Substitutions in a nanobody modelled against a Veillonella DUF2922 protein

A loop valine, met by a cluster of aromatic nanobody side chains, marked the modelled site on the target, a DUF2922 domain-containing protein from unclassified Veillonella. All structures and binding effects described here were computed, not measured.

Target sequence: MAASTVVKKELHLVFTDTSKEEVNIVVAFPKEGVTKTEIDTVGQLMVEKDVLRGRKDQRLTNFQHGALVTTESTVVE

Starting nanobody (VHH) sequence: QVQLQESGGGLVQPGGSLRLSCTASESNIYIFYMGWYRQISGKERELVARIYSEGGRTDYSDSVKGRFTITRDNTKNTVYLQMNSLKRGDTAVYYCNALLLRGLEPSEIWGQGTQVTVSS

A model of the two together, with the target as the first chain:
């Protein structure tokens, strides 16, 4: 293939905060073969440890799910 | 293995200032927080200051509020502790600390410690 293609993989962790707003946290370097269990463990840890806050310093209250987001960018020739 | 590289300790007179820095050794990590604990001789290690990666939230022990300021360089995995109005009671070994992810594996890591001595 002559055209350049850039593939970017991100893990998005989705939470709700005390205002019931959705909070989306992007982890930039997912490993190959991540499992649902590993993702859920990290999500629950982040809520338990109060390490991140939502908008206006709202505490994260629930981990909803993780999503693997793949973005492809191809130079048009 | 991620390592923390500390610098900036030393000897200073009461009322003086020092600035500590701490840099995480790898660029492919997600840091939840970084900060410092200190160990005063004969006492247990205690939190001094912590800065969280999202939102810029900080925690300070009561003994340093108003005198110490923690900041982060968002581009370098580096945090700084500006220590002003130092007192003899601030003499301690200061340890950089971080909670981070590497490949979705949570890890808490510690620096080797840097001595701060406040003495005339």
């Amino acid at each position: 293939m002559a055209a350049s293609t850039v593939v970017k993989k991100e893990l998005h962790l989705v939470f709700t905060d005390t205002s019931k707003e959705e909070v989306n946290i992007v982890v930039a370097f997912p490993k190959e073969g991540v499992t649902k269990t590993e993702i859920d463990t990290v999500g629950q840890l982040m809520v338990e440890k109060d390490v991140l806050r939502g908008r206006k310093d709202q505490r994260l209250t629930n981990f909803q799910h993780g999503a693997l987001v793949t973005t492809e960018s191809t130079v048009v020739e | 293995q991620v390592q923390l590289q500390e610098s900036g300790g030393g000897l200073v007179q009461p009322g003086g200032s020092l600035r500590l820095s701490c840099t995480a050794s790898e660029s492919n990590i997600y840091i939840f927080y970084m900060g410092w604990y200190r160990q005063i001789s004969g006492k247990e290690r205690e939190l001094v200051a912590r800065i969280y990666s999202e939102g810029g939230r900080t925690d300070y022990s009561d003994s340093v509020k108003g005198r110490f300021t923690i900041t982060r360089d968002n581009t370098k995995n580096t945090v700084y502790l500006q220590m002003n109005s130092l007192k003899r009671g601030d003499t301690a070994v200061y340890y950089c600390n971080a909670l981070l992810l590497r490949g979705l594996e949570p890890s808490e890591i510690w620096g080797q410690g840097t001595q701060v001595t406040v003495s005339s």

Numbering ran sequentially along each chain, without an antibody scheme. That valine, target Val51, touched binder Phe32 and Tyr33 in CDR1 and Tyr52 in CDR2, while CDR3 covered hydrophobic residues on a target helix. Every substitution was made in the binder, on the running best.

The first variant, p.Ile29Asp/p.Gly103Tyr, changed CDR1 and CDR3 residues that had no stable target contact. In the model, it appeared to leave the binder worse at binding. No reliable pose emerged, and the effects of the two substitutions could not be separated.

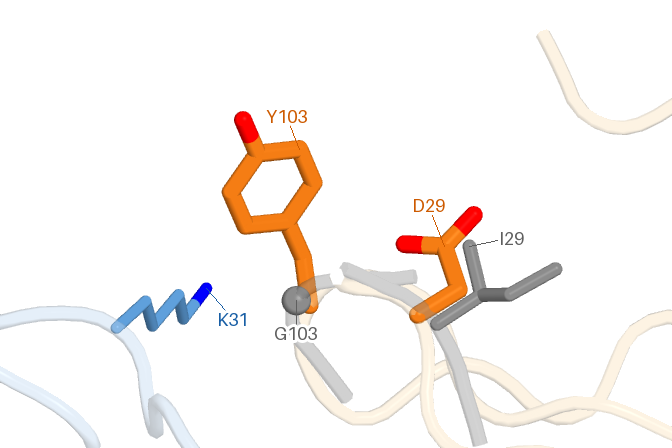
Substitutions p.Ile29Asp/p.Gly103Tyr with target Lys31, with old side chains gray, new ones orange and target residues blue. Each close-up shows one of several predicted models, with close polar atoms joined by dashes; the text goes by what most predictions agree on, which may be fewer bonds.

In p.Glu54Gln/p.Leu99Phe, the CDR2 glutamate had rested on target Leu52 and the CDR3 leucine had grazed Val51. Binding was expected to stay about the same, so neither change was kept. Gln54 added packing and a backbone hydrogen bond with target Arg53, and Phe99 lay against target Lys49 and Val51, without evident benefit.

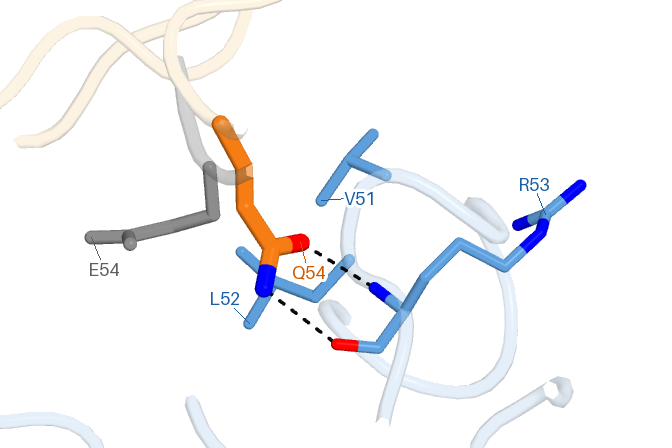
Substitution p.Glu54Gln with target Val51, Leu52 and Arg53.

Variant p.Phe32Tyr/p.Pro106Ile altered a ring lying against target Met46 and Val51 and a CDR3 proline against Leu45. Predicted binding diminished. The complex could not be modelled with confidence, and either change may have disturbed a hydrophobic contact.

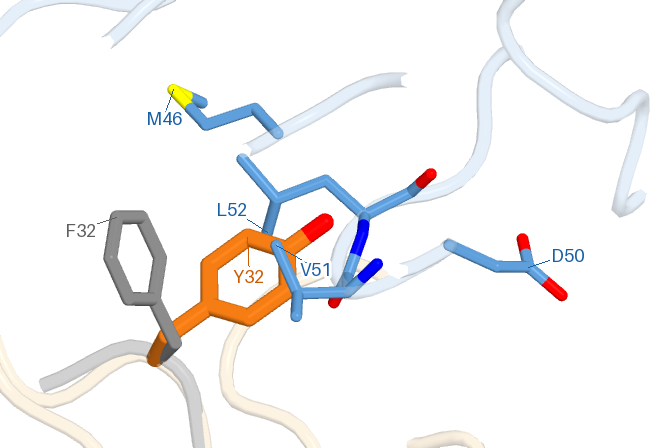
Substitution p.Phe32Tyr, overlaid on the earlier pose, with target Met46, Asp50, Val51 and Leu52.

Substitution p.Leu101Phe enlarged a CDR3 residue seated on Val42 of the target helix. The modelled interaction was weakened. No dependable pose was found; a rigid ring may have been too bulky for the space leucine occupied.

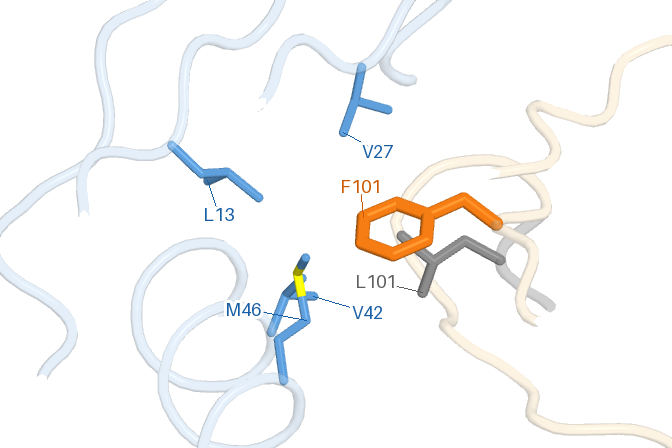
Substitution p.Leu101Phe with target Leu13, Val27, Val42 and Met46.

Variant p.Ser27Val/p.Phe32Tyr changed a CDR1 serine with no lasting contact and, again, the ring on target Met46 and Val51. In the model, the pair appeared to make a poorer binder. Its placement was uncertain, and suspicion fell on the recurring tyrosine.

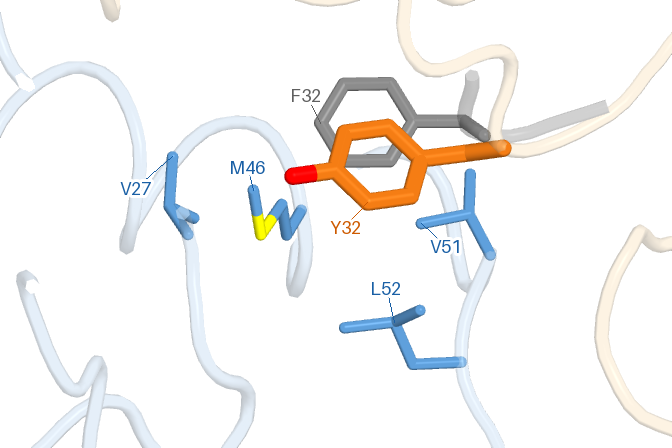
Substitution p.Phe32Tyr with target Val27, Met46, Val51 and Leu52.

Substitution p.Pro106Arg replaced the proline on target Leu45. It was expected to weaken binding. With no trustworthy pose, the cause could only be inferred: arginine brought charge to a nonpolar contact and removed proline's restraint on the loop.

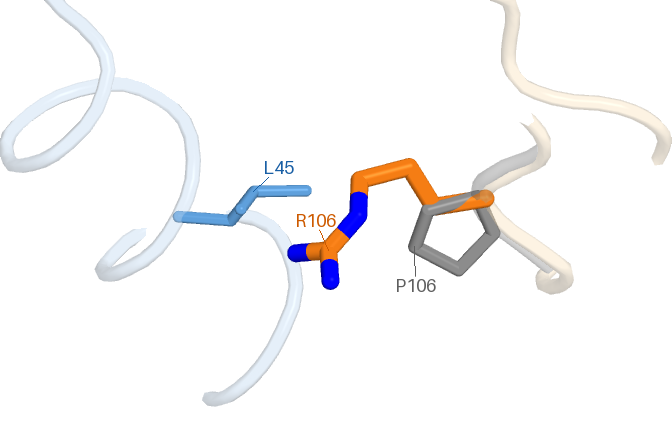
Substitution p.Pro106Arg, overlaid on the earlier pose, with target Leu45.

Substitution p.Ile29Glu introduced an acid where isoleucine had made no steady contact with the target. Computed binding diminished, and no clear pose emerged. Both variants with an acid here had fared worse, suggesting that the hydrophobic isoleucine supported the shape of CDR1.

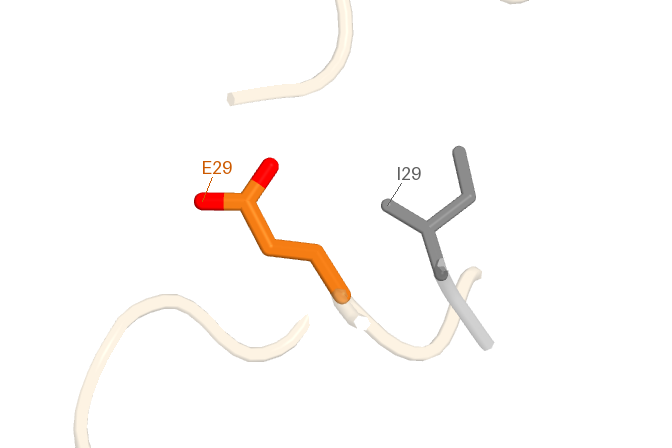
Substitution p.Ile29Glu, overlaid on the earlier pose, with no target residue close enough to draw.

In p.Asn28Glu/p.Leu104Gly, the CDR1 asparagine had brushed target Phe29, and the CDR3 leucine had nestled among Leu11, Val34 and Val42. The predicted interaction was preserved, and the running best stood. Glu28 leaned on target Phe29, whereas Gly104 made only glancing contacts and binder Glu105 lay near the like-charged target Glu38. A gain in one loop may have offset a loss in the other.

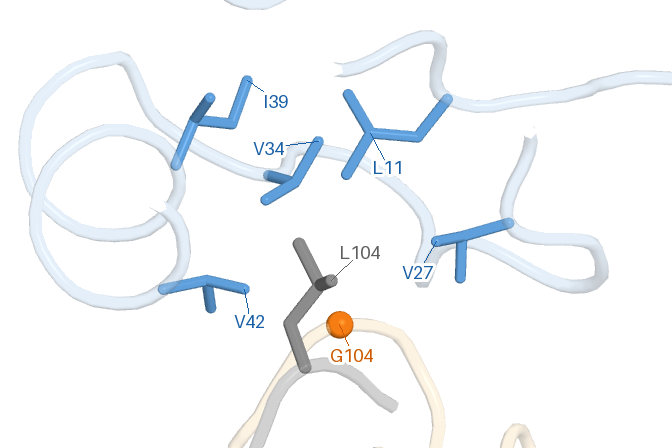
Substitution p.Leu104Gly with target Leu11, Val27, Val34, Ile39 and Val42.

Substitution p.Phe32Tyr was then made alone, at the contact with target Met46 and Val51. In the model, it left the binder worse at binding, with no reliable pose. A single hydroxyl thus sufficed, probably because burying a polar group against these nonpolar side chains was costly.

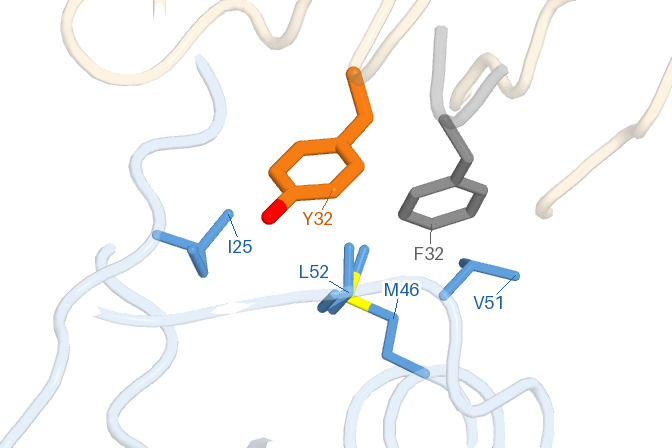
Substitution p.Phe32Tyr with target Ile25, Met46, Val51 and Leu52.

Variant p.Asn28Tyr/p.Tyr52Lys replaced the asparagine skimming target Phe29 and the CDR2 ring on Val51. It was expected to weaken binding. No pose was dependable; trading aromatic packing for a charge beside valine was a plausible cause, though not an isolated one.

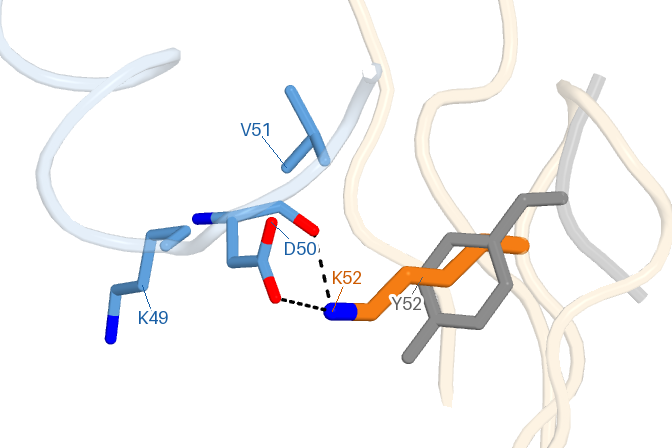
Substitution p.Tyr52Lys with target Lys49, Asp50 and Val51.

Variant p.Asn28Gln/p.Arg57Phe changed the same asparagine and a CDR2 arginine that had hydrogen-bonded to the target Asp50 backbone and lain against the like-charged Arg53. Predicted binding was preserved, and the pair was not kept. Gln28 met target Phe29 and Phe57 met target Gly54, while binder Tyr52 gained target Arg53 and binder Tyr33 lost Val51. Relief of repulsion may have balanced the lost hydrogen bond.

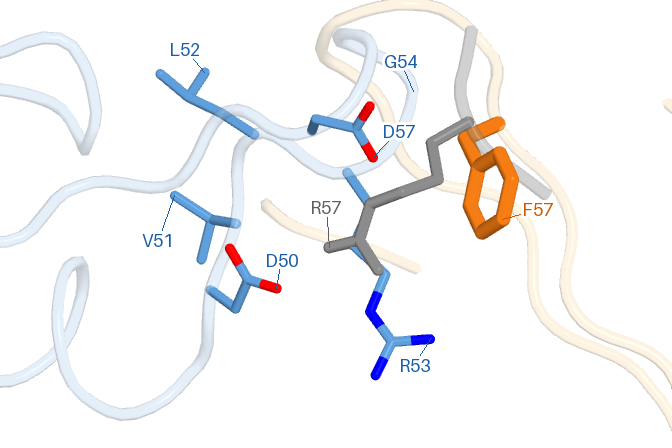
Substitution p.Arg57Phe with target Asp50 through Gly54 and Asp57.

Substitution p.Tyr33Ser removed a ring from target Val51. The modelled interaction was about as strong as before, so the starting design remained the running best. Serine scarcely reached the valine, and the pose shifted: binder Tyr52 left Val51 to hydrogen-bond with the target Arg53 backbone, and binder Tyr30 settled on target Ile25. This rearrangement perhaps compensated for the missing ring.

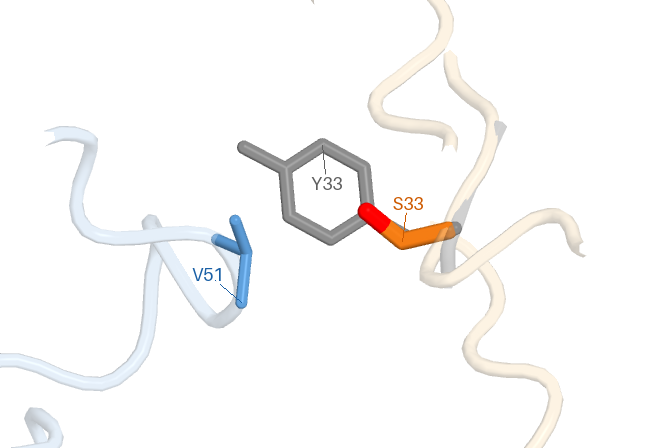
Substitution p.Tyr33Ser with target Val51, the old binder overlaid on the new pose.

Substitution p.Tyr30Met replaced a CDR1 ring that had only grazed target Ile25, Val26 and Leu52. In the model, it appeared to leave the binder far better at binding, and this variant became the running best. Met30 packed against target Val27. Its flexible, nonpolar chain probably fitted a hydrophobic surface that the rigid tyrosine could not.

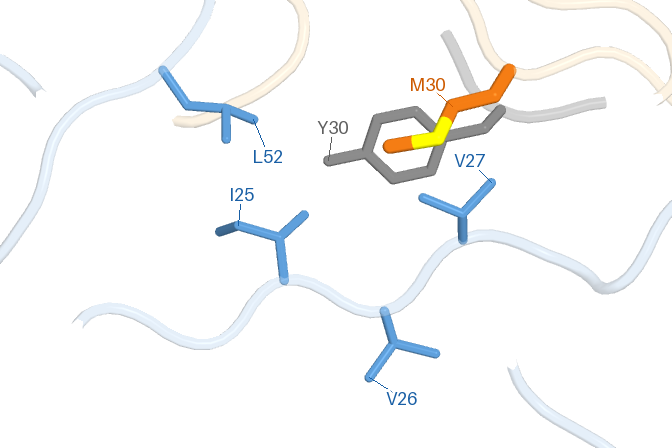
Substitution p.Tyr30Met with target Ile25, Val26, Val27 and Leu52.

On that background, p.Gly103Arg added a side chain where glycine had lightly touched target Lys31. It was expected to leave binding as it was and was not retained. Arginine also merely brushed the lysine, suggesting that it remained largely in solvent.

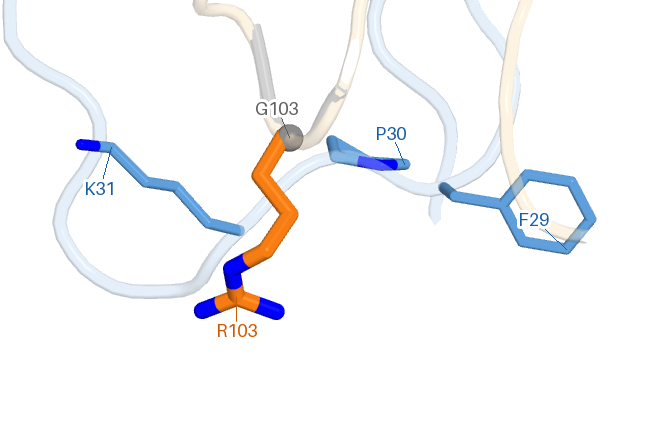
Substitution p.Gly103Arg with target Phe29, Pro30 and Lys31.

Variant p.Ser27Leu/p.Asn28Arg changed CDR1 neighbours that had no stable contact in the running best. Predicted binding was enhanced, and both were carried forward. Arg28 lay against target Phe29, Leu27 grazed it, and binder Leu104 gained target Glu38. Arginine can interact favorably with aromatic rings, but glutamate and glutamine had also reached this one without a net gain, and the leucine's share was unresolved.

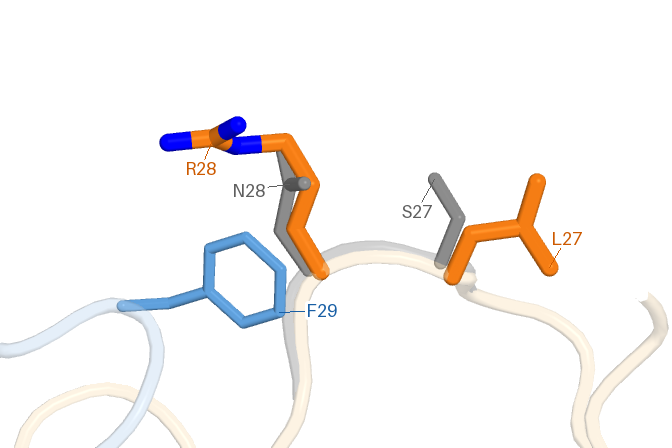
Substitutions p.Ser27Leu/p.Asn28Arg with target Phe29.

Variant p.Phe32Leu/p.Glu54Gln altered the ring on target Met46 and Val51 and the acid on Leu52. The computed interaction was strengthened, giving a new running best. Leu32 kept the same partners while staying nonpolar, and Gln54 again hydrogen-bonded to the target Arg53 backbone. Binder Met30 gained target Ile25, binder Leu104 gained target Val27, and binder Gly103 formed a backbone-to-backbone hydrogen bond with target Lys31. The smaller leucine may have allowed closer seating, although neither substitution was tested alone.

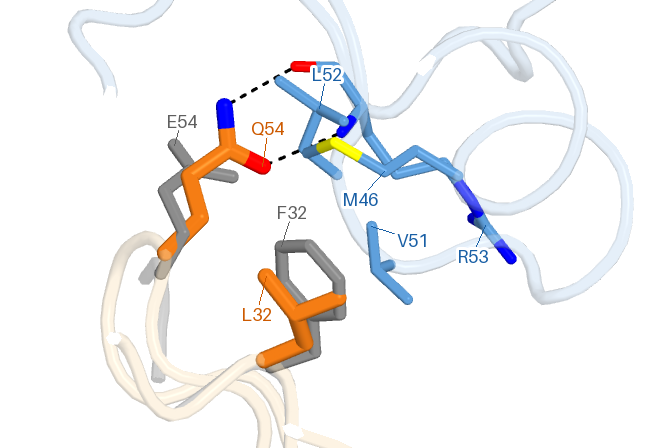
Substitutions p.Phe32Leu/p.Glu54Gln with target Met46, Val51, Leu52 and Arg53.

Variant p.Met30Phe/p.Gln54Glu replaced the methionine spanning target Ile25, Val27 and Ala28 and the glutamine on Leu52 and Arg53. It was expected to weaken binding and was dropped. Phe30 retained only target Val27 and Glu54 only target Leu52; the hydrogen bonds to the target's Arg53 and Lys31 backbones disappeared. A ring at position 30 may again have fitted poorly, but the glutamate could also have contributed.

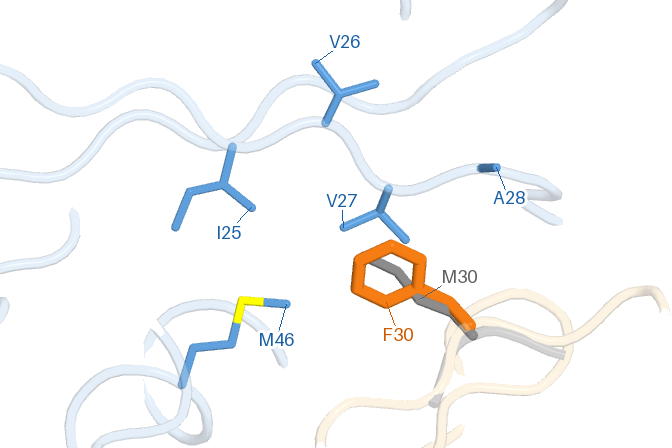
Substitution p.Met30Phe with target Ile25 through Ala28 and Met46.

The overall best design carried p.Ser27Leu/p.Asn28Arg/p.Tyr30Met/p.Phe32Leu/p.Glu54Gln. It had a confidently modelled interface and was predicted to bind far better than the start.

Final sequence: QVQLQESGGGLVQPGGSLRLSCTASELRIMILYMGWYRQISGKERELVARIYSQGGRTDYSDSVKGRFTITRDNTKNTVYLQMNSLKRGDTAVYYCNALLLRGLEPSEIWGQGTQVTVSS

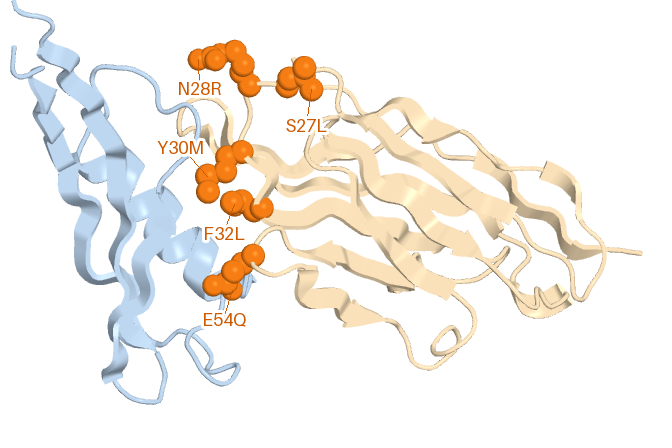
The final complex, with the target pale blue, the binder pale orange and side chains differing from the start as orange spheres.

The predictions favored nonpolar, nonaromatic side chains on much of the target's hydrophobic surface. Methionine at binder position 30, against target Ile25, Val27 and Ala28, had the clearest support. Beside it, binder Leu32, Leu101 and Pro106 covered target Met46, Val42 and Leu45, respectively. At the target's loops, the favored design placed Arg28 on Phe29, with Leu27 alongside, Tyr52 on Val51 and Gln54 at the Arg53 backbone, all on evidence from paired substitutions. Binder Tyr33, Arg57 and Leu104 also lined the interface but appeared replaceable in the variants tried. The predictions argued against tyrosine at binder position 30 or 32, phenylalanine at 101 and possibly 30, an acid at 29, and replacement of Pro106.